The target is a LuxR-family regulatory protein from Thermoflexibacter ruber, or possibly a single domain of it. The binding site spans its N-terminal helices, a later helix with the loop that follows, and a short strand near the C-terminus.

Target sequence: MKYLELTREEIHIFKILVENPTKTNEEIGAELIRSPHTIAAHVRSILSKLDLKSRYELLSYALKNGLYAVKGKSGEASGEWSGI

The binder is a nanobody of 125 residues, with three variable loops, CDR1 to CDR3, on a framework.

Starting design: QVQLVESGGGSVQAGGSLRLSCAASGYTDSIVHMGWFRQAPGKEREGVAALNRLFDTTYYADSVKGRFTVSLDNAKNTVYLQMNSLKPEDTALYYCAAGRMTIRSGGPTFIPLYWGQGTQVTVSA

Here is the predicted structure of the unmutated complex.
Amino acid sequence: MKYLELTREEIHIFKILVENPTKTNEEIGAELIRSPHTIAAHVRSILSKLDLKSRYELLSYALKNGLYAVKGKSGEASGEWSGI
Amino acid sequence: QVQLVESGGGSVQAGGSLRLSCAASGYTDSIVHMGWFRQAPGKEREGVAALNRLFDTTYYADSVKGRFTVSLDNAKNTVYLQMNSLKPEDTALYYCAAGRMTIRSGGPTFIPLYWGQGTQVTVSA
């Protein structure tokens, strides 16, 4: 799985962008106490590792790979799930 | 190397409660999903509950919804299964698992990569 190559900090930024696709690097930098330039470098690294062209593809990537699902009232994923 | 150690199993009467723990070592932040499976004698192993530690999403088998709660303590790398309103049908060997989630025709499917040794839960009528 390509997302297994993400570092701890990259995973954090990935989560923010999946949940808030329009949040700017400035806003993310303020939240994480990092410069916007550092956030931009991490975003480029994430996109390179996931073989994606745009940060706006991160939500669909997460959905297609089962990393993210629309939550119900108690934080439960909607729809059916199964374990093998 | 990820190692998973379950504890908290035991015997309880119907209507009772138990809390299972799964201590993980060697776990990495890139392993996003942890869950609980169970196997009753003569039956196939089945998924009980799972948790996505990245987005805090929880998943439950229909048979345990409203009675069981999966949770995570990141500081201890420990996943819990709180089991309330236990029924004799819940009697099984309970396993912790860590792995990944994928999308199949029936929806999200948890694919275990690492297993614990199991802890026995026995619920008497």
């Amino acid at each position: 799985m390509k997302y297994l190559e993400l570092t701890r900090e990259e995973i954090h930024i990935f989560k923010i962008l999946v949940e808030n696709p329009t949040k700017t690097n400035e806003e993310i930098g303020a939240e994480l106490i990092r410069s916007p330039h550092t956030i931009a470098a991490h975003v480029r690294s994430i996109l390179s590792k996931l073989d994606l062209k745009s940060r706006y593809e991160l939500l669909s990537y997460a959905l297609k790979n089962g990393l993210y699902a629309v939550k119900g009232k108690s934080g439960e994923a909607s729809g059916e799930w199964s374990g093998i | 190397q990820v190692q998973l150690v379950e504890s908290g199993g035991g015997s309880v009467q119907a209507g009772g409660s138990l809390r299972l723990s799964c201590a993980a070592s060697g776990y990495t932040d890139s392993i996003v999903h942890m869950g609980w499976f169970r196997q009753a004698p003569g039956k196939e192993r089945e998924g009980v509950a799972a948790l996505n530690r990245l987005f805090d999403t929880t998943y439950y088998a229909d048979s345990v919804k409203g009675r069981f709660t999966v949770s995570l303590d990141n500081a201890k790398n420990t996943v819990y299964l709180q089991m309330n309103s236990l029924k004799p049908e819940d009697t099984a060997l309970y396993y912790c698992a860590a792995g990944r989630m994928t999308i199949r025709s029936g929806g999200p499917t948890f694919i275990p990569l690492y297993w614990g040794q199991g802890t026995q839960v026995t619920v008497s009528a």

Residues are numbered sequentially along each chain, not by an antibody scheme. Every structure and effect on binding here is a model's prediction, presumably a sensible guess, and none has been measured. Each round changes only the binder and is compared with the best design so far.

## Round 1: positions 29 and 57

Histidine goes in place of Asp29 in CDR1, and isoleucine in place of Thr57 in CDR2. The old residues rest against the target's Arg8 and Ala77, respectively. The variant is predicted to bind better, and both changes are kept.

His29 still meets Arg8, and also reaches the target's Ile11 and hydrogen-bonds to its Leu6 backbone. Ile57 spreads across the target's Tyr68, Ala69, Lys71 and Ala77. Burying more nonpolar surface probably helps, though the credit cannot be divided.

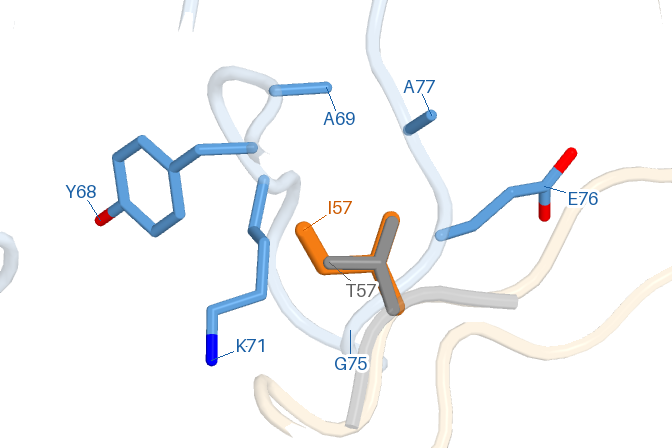
Isoleucine (orange) in place of Thr57 (gray), with target residues including Tyr68, Ala69, Lys71 and Ala77 in blue. Here and below, any dashes link polar atoms that lie close in one sampled model; some don't hold up in repeat predictions, and the text doesn't count them.

## Round 2: positions 110 and 112

CDR3 receives serine in place of Phe110 and isoleucine in place of Pro112. Phe110 lies against the target's Trp81 and forms backbone hydrogen bonds with Ser82 and Ile84, while Pro112 touches Ile84. This design ranks far worse.

The model cannot place it with confidence. Losing an aromatic partner for Trp81, or proline's stiffness, could undermine the backbone pairing.

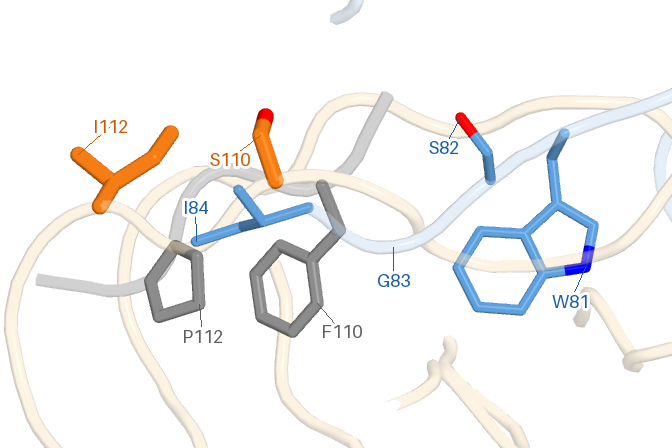
Serine at 110 and isoleucine at 112, overlaid on the earlier pose beside target Trp81 to Ile84.

## Round 3: positions 29, 57 and 99

The changes are phenylalanine in place of His29, threonine in place of Ile57 and leucine in place of Gly99. The first two hold the contacts gained in round 1; Gly99, in CDR3, has no lasting contact. By the model, binding becomes much less likely.

No reliable pose emerges. Phenylalanine cannot supply histidine's hydrogen bond, threonine offers less nonpolar surface, and leucine may crowd the loop.

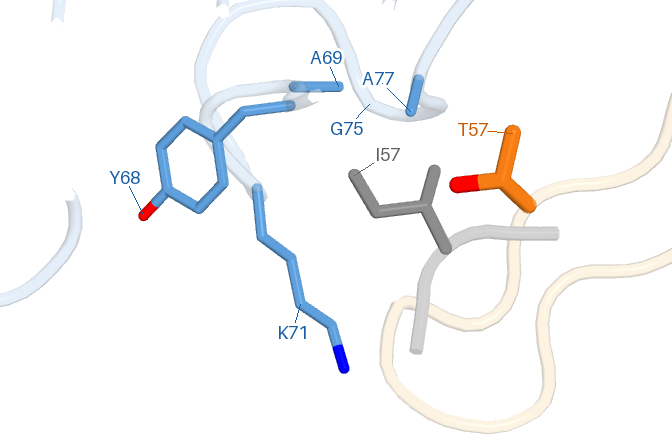
Threonine in place of Ile57, near target Tyr68, Ala69, Lys71 and Ala77.

## Round 4: positions 52, 101 and 103

This round puts leucine in place of Asn52, threonine in place of Met101 and glutamine in place of Ile103. Asn52 hydrogen-bonds to the target's Leu67 backbone, and the other two touch its Gly66. The result is expected to be a much weaker binder.

Thr101 and Gln103 form hydrogen bonds with the target's Asn65 and Lys64, but Leu52 only grazes Gly66. The binder's Leu54, Phe55 and Ile57 each lose a contact, although Leu54 gains others. Asn52's hydrogen bond may help position CDR2.

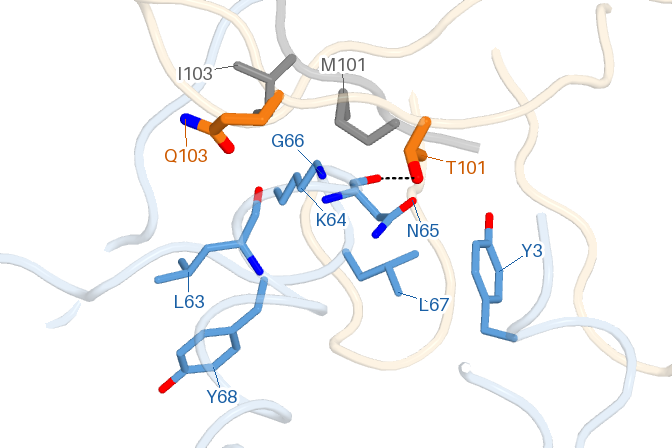
Glutamine at 103 and threonine at 101, near target Leu63 to Tyr68.

## Round 5: positions 29 and 109

Next come tyrosine in place of His29, which meets the target's Leu6, Arg8 and Ile11, and glutamate in place of Thr109, which hydrogen-bonds to its Ser82 and touches Ile84. Predicted binding is far worse.

The complex is too uncertain to read. Tyrosine may be too bulky, or a charge may sit poorly beside Ile84.

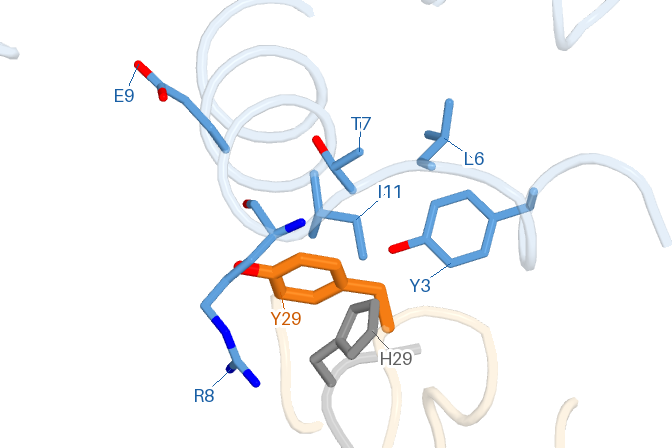
Tyrosine in place of His29, overlaid on the earlier pose near target Leu6, Arg8 and Ile11.

## Round 6: positions 27, 58 and 108

The binder takes glutamate in place of Tyr27, lysine in place of Thr58 and glutamine in place of Pro108. Tyr27 has no regular contact, Thr58 pairs through its backbone with the target's Gly75 and Ala77, and Pro108 touches Trp81 and pairs with Ser82. The variant ranks better and becomes the best design so far.

Glu27 makes no steady contact, Lys58 retains the pairing, and the binder's Lys65 loses a salt bridge to the target's Glu76. Gln108 pairs with both Glu80 and Ser82 of the target. Unlike proline, it has a backbone NH to donate, which may contribute to the gain.

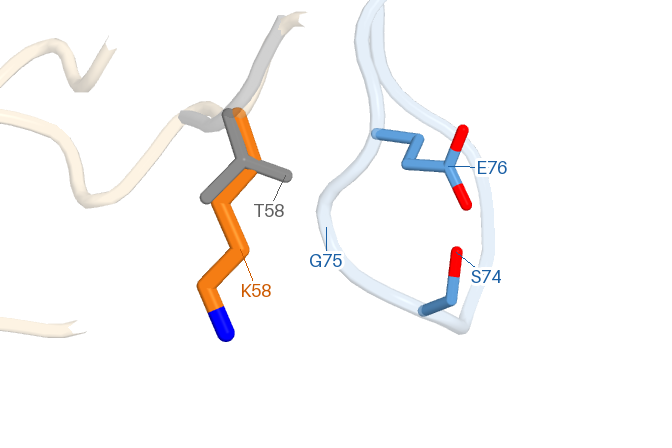
Lysine in place of Thr58, beside target Ser74, Gly75 and Glu76.

## Round 7: positions 53 and 108

Leucine is tried in place of both Arg53, which has no persistent contact, and Gln108, which pairs with the target's Glu80 and Ser82. A far weaker binder is expected.

The model finds no dependable arrangement, so contacts cannot explain the drop. Arg53 might support CDR2 indirectly.

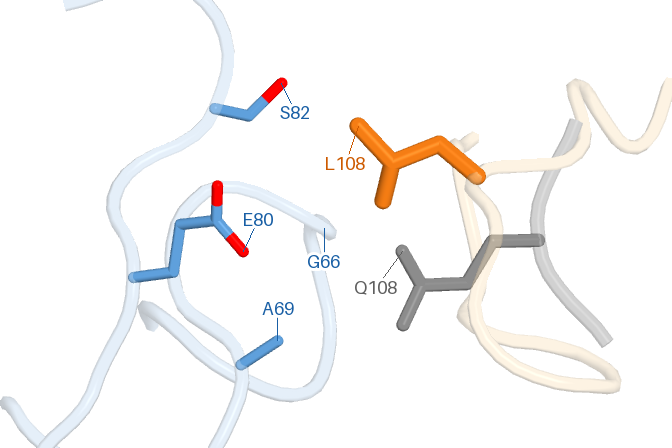
Leucine in place of Gln108, near target Glu80 and Ser82.

## Round 8: positions 35, 102 and 108

Here leucine stands in place of Gly35, phenylalanine in place of Thr102 and leucine in place of Gln108. Only Gln108 has steady contacts, with the target's Glu80 and Ser82 backbone. The design is much less likely to bind, by the model.

Leu35 presses on the target's Trp81, Phe102 brushes Asn65, and Leu108 bonds only with Ser82. The binder's Ile103, Phe110 and Pro112 each lose a contact, suggesting that added bulk displaces CDR3.

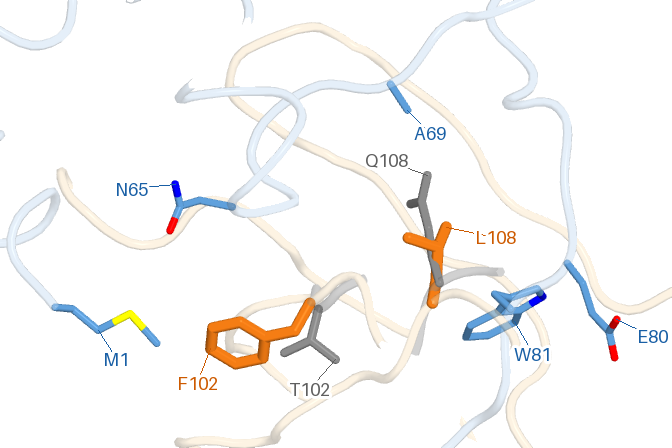
Leucine at 108 and phenylalanine at 102, near target Asn65, Glu80 and Trp81.

## Round 9: positions 55 and 59

CDR2 gets serine in place of Phe55 and phenylalanine in place of Tyr59. Phe55 nestles among the target's Phe14, Lys15, Val18, Glu19, Leu67 and Tyr68, while Tyr59 touches Ala77 and Trp81. The ranking is far worse.

No trustworthy pose remains. Serine would leave a largely nonpolar pocket unfilled, a likelier cause than the loss of Tyr59's hydroxyl.

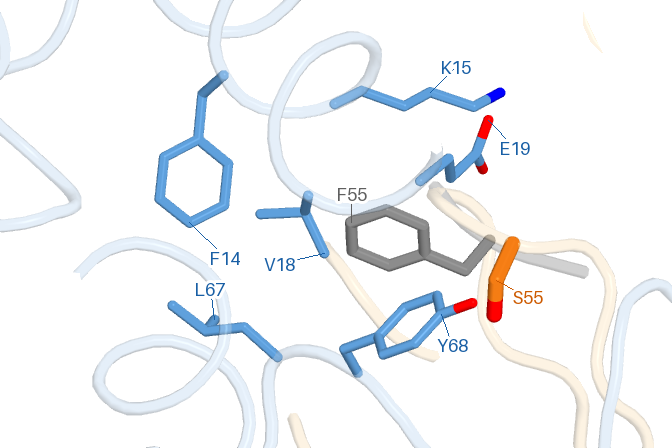
Serine in place of Phe55, near target Phe14, Val18, Leu67 and Tyr68.

## Round 10: positions 32, 50 and 55

Methionine goes in place of Val32, tyrosine in place of Ala50 and histidine in place of Phe55. The old residues touch, in order, the target's Tyr3, its Trp81 and the pocket around its Phe14. This combination is predicted to bind much worse.

Its placement is uncertain. Histidine may be too polar for the pocket, and tyrosine may leave Trp81 too little room.

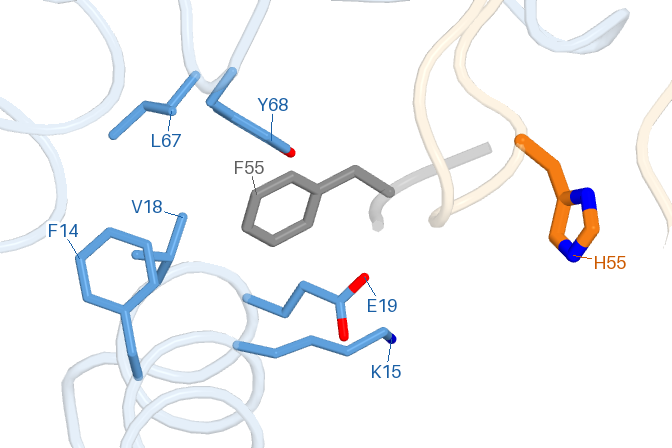
Histidine in place of Phe55, overlaid on the earlier pose among target Phe14, Val18, Leu67 and Tyr68.

## Round 11: positions 32, 99 and 108

Isoleucine appears in place of Val32, Gly99 and Gln108. Val32 touches the target's Tyr3, Gln108 pairs with its Glu80 and Ser82, and Gly99 has no steady partner. The model considers binding far less likely.

Ile32 keeps Tyr3, Ile99 finds no partner, and Ile108 meets Trp81 but loses Glu80. The binder's His33 gains a hydrogen bond, while its Phe37, Ala50 and Phe110 lose contacts along the target's C-terminal strand. Bulk at 99 may distort CDR3, which would also fit round 3.

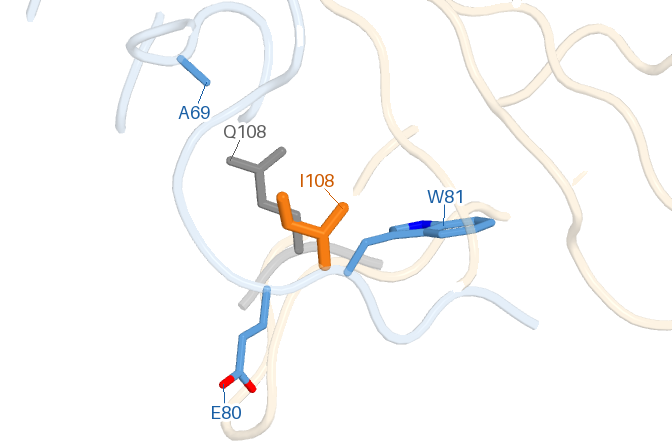
Isoleucine in place of Gln108, near target Ala69, Glu80 and Trp81.

## Round 12: positions 102 and 108

This round has phenylalanine in place of Thr102, which lacks steady contacts, and leucine in place of Gln108, which pairs with the target's Glu80 and Ser82. It ranks about the same, and neither change is carried forward.

Leu108 trades the Glu80 bond for contact with Trp81, Phe102 skims the target's Met1 and Asn65, and the binder's Arg100 and Ile103 gain contacts. Round 8 differs only by Leu35, so that change accounts for its drop. Leu53 likewise becomes the main suspect in round 7.

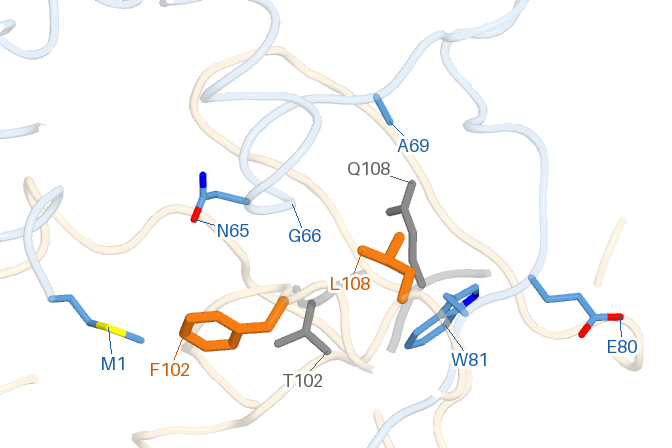
Leucine at 108 and phenylalanine at 102, near target Met1, Asn65, Glu80 and Trp81.

## Round 13: positions 107 and 109

Aspartate comes in place of Gly107, which grazes the target's Glu80, and proline in place of Thr109, which meets its Ser82 and Ile84. The variant is expected to be a much weaker binder.

The prediction settles on no clear pose. Aspartate could repel Glu80, and proline could bend the paired backbone.

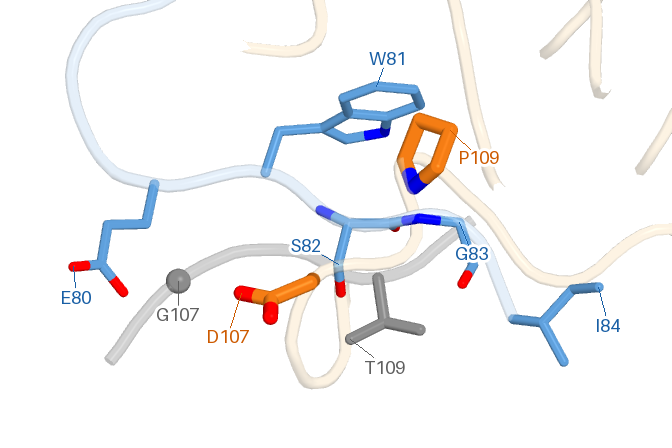
Proline at 109 and aspartate at 107, overlaid on the earlier pose beside target Glu80 to Ile84.

## Round 14: positions 55 and 100

The binder gets methionine in place of Phe55, which fills the pocket by the target's Phe14, and serine in place of Arg100, which lightly touches its Met1. Binding is predicted to be far worse.

The pose is unreliable. Methionine is nonpolar but flexible, so the pocket may need a flat ring, though Ser100 could share the blame.

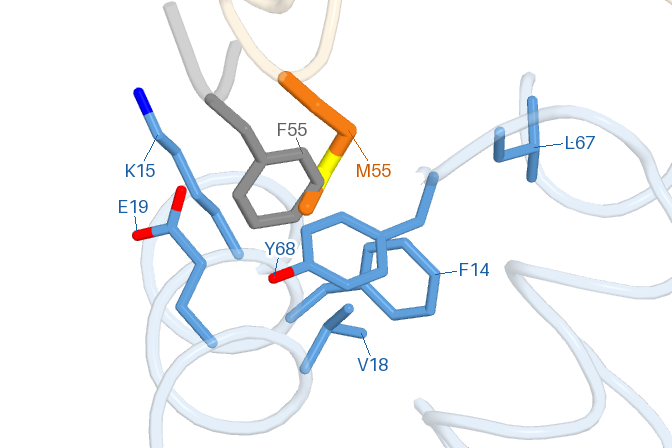
Methionine in place of Phe55, near target Phe14, Val18, Leu67 and Tyr68.

## Round 15: positions 30 and 102

Asparagine goes in place of Ser30, which now only brushes the target's Tyr3 and Leu4, and phenylalanine in place of Thr102, which has no regular partner. The design is expected to be a stronger binder, and both changes stay.

Asn30 lies against Leu4 and hydrogen-bonds to its backbone, while Phe102 makes no steady contact. The binder's Asp56 gains a backbone hydrogen bond to the target's Lys71, and the Lys65 salt bridge to the target's Glu76 returns. Asparagine's longer reach is a plausible cause, but it is never tested alone.

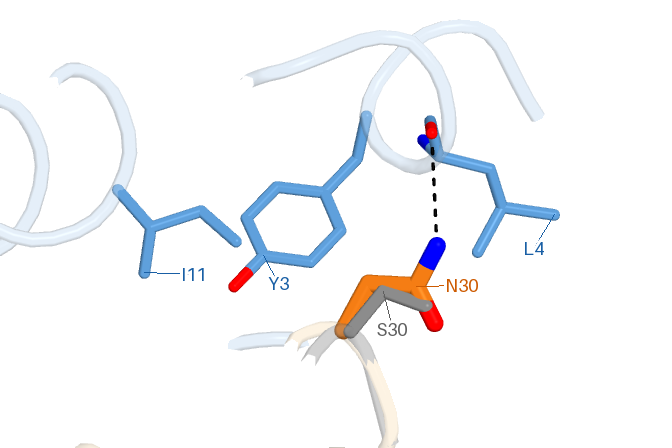
Asparagine in place of Ser30, near target Tyr3, Leu4 and Ile11.

## Round 16: positions 104 and 107

CDR3 takes tyrosine in place of Arg104, which forms a salt bridge with the target's Glu80, and leucine in place of Gly107, which skims that same residue. It ranks much worse.

No convincing complex is modelled. Tyrosine removes the charge pairing, and leucine may hinder a turn that glycine allows.

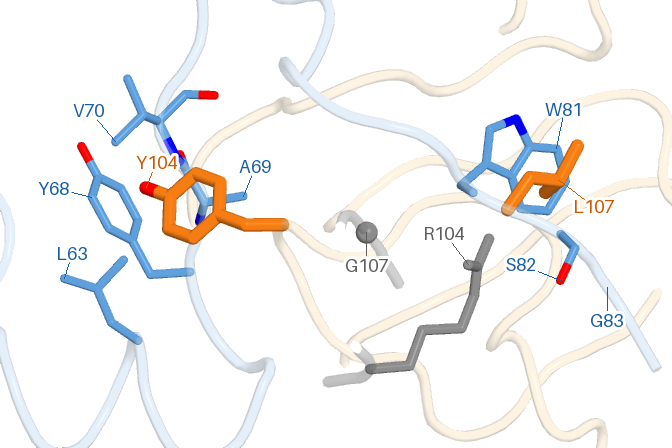
Tyrosine at 104 and leucine at 107, overlaid on the earlier pose near target Leu63, Tyr68 and Trp81.

## Round 17: positions 56 and 110

The changes are asparagine in place of Asp56, whose backbone bonds to the target's Lys71, and glycine in place of Phe110, which covers its Trp81 and pairs with Ser82 and Ile84. By the model, this variant is far less likely to bind.

Its position on the target is unresolved. Asparagine could preserve a backbone bond, so suspicion falls on the missing ring, as in round 2.

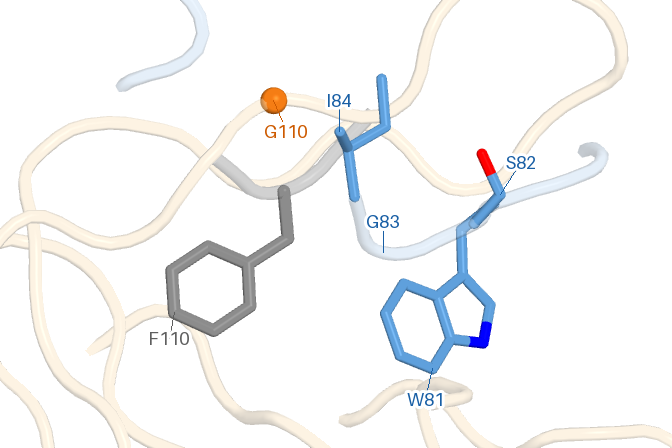
Glycine in place of Phe110, overlaid on the earlier pose beside target Trp81 to Ile84.

## Round 18: positions 58 and 103

Glutamate is tried in place of Lys58, which pairs with the target's Gly75 and Ala77, and threonine in place of Ile103, which touches its Gly66. The design is predicted to bind worse.

Glu58 keeps the pairing but lies against the target's Glu76, and Thr103 hydrogen-bonds to its Leu63 backbone. The binder's Asp56 and Lys65 lose the bonds gained in round 15. Repulsion between the two glutamates is a likely contributor.

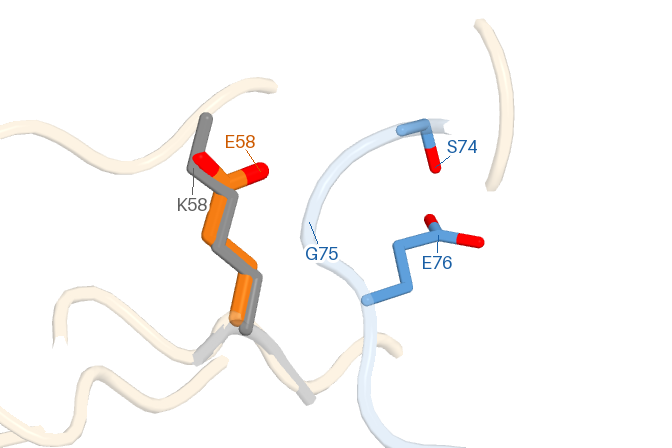
Glutamate in place of Lys58, beside target Ser74, Gly75 and Glu76.

## Round 19: positions 52 and 107

Histidine goes in place of Asn52, which hydrogen-bonds to the target's Leu67 backbone, and valine in place of Gly107, which grazes its Glu80. The ranking is much worse.

His52 preserves the bond, Val107 meets the target's Glu80 and Trp81, and the binder's Gln108 adds contacts. However, the binder's Leu54 loses the target's Phe14, and Asp56 loses its bond to Lys71. The contacts do not clearly explain so large a drop; the bigger side chains may strain both loops.

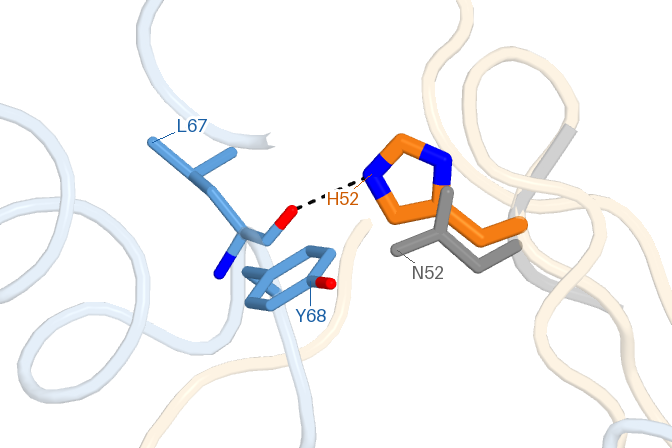
Histidine in place of Asn52, near target Leu67 and Tyr68.

## The resulting design

The best design overall comes from round 15 and carries Glu27, His29, Asn30, Ile57, Lys58, Phe102 and Gln108. It ranks far better than the start, and its interface is predicted with confidence.

Final design: QVQLVESGGGSVQAGGSLRLSCAASGETHNIVHMGWFRQAPGKEREGVAALNRLFDIKYYADSVKGRFTVSLDNAKNTVYLQMNSLKPEDTALYYCAAGRMFIRSGGQTFIPLYWGQGTQVTVSA

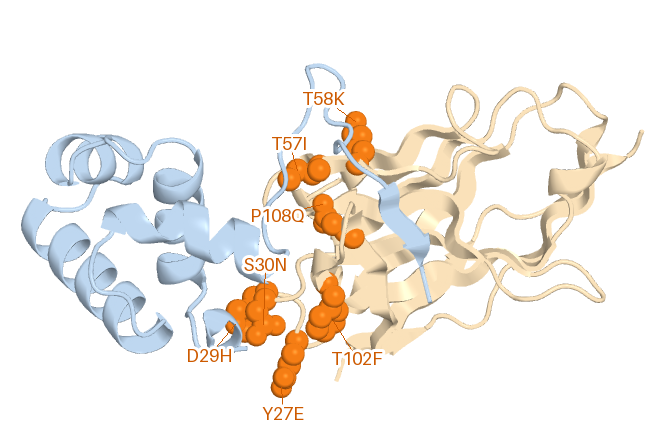
The whole final complex, with the target pale blue, the binder pale orange and side chains that differ from the start as orange spheres.

## What this target wants

Because the changes come in groups, most preferences are inferences. In CDR2, the predictions favor phenylalanine at 55 for the pocket around the target's Phe14, Val18, Leu67 and Tyr68, flanked by nonpolar Leu54 and Ile57. They also favor a compact hydrogen-bonding asparagine at 52.

In CDR3, they favor backbone pairing with the target's Glu80, Ser82 and Ile84, an aromatic ring at 110 against its Trp81, and a positive Arg104 facing its Glu80. Position 108 accommodates glutamine or leucine. In CDR1, histidine at 29 and asparagine at 30 appear to suit the target's N-terminal region, where backbone groups offer hydrogen bonds.

The predictions disfavor leucine in place of Gly35, and probably larger residues in place of Gly99 and Gly107. They also argue against giving up the phenylalanines at 55 and 110, or placing a negative charge at 58 beside the target's Glu76.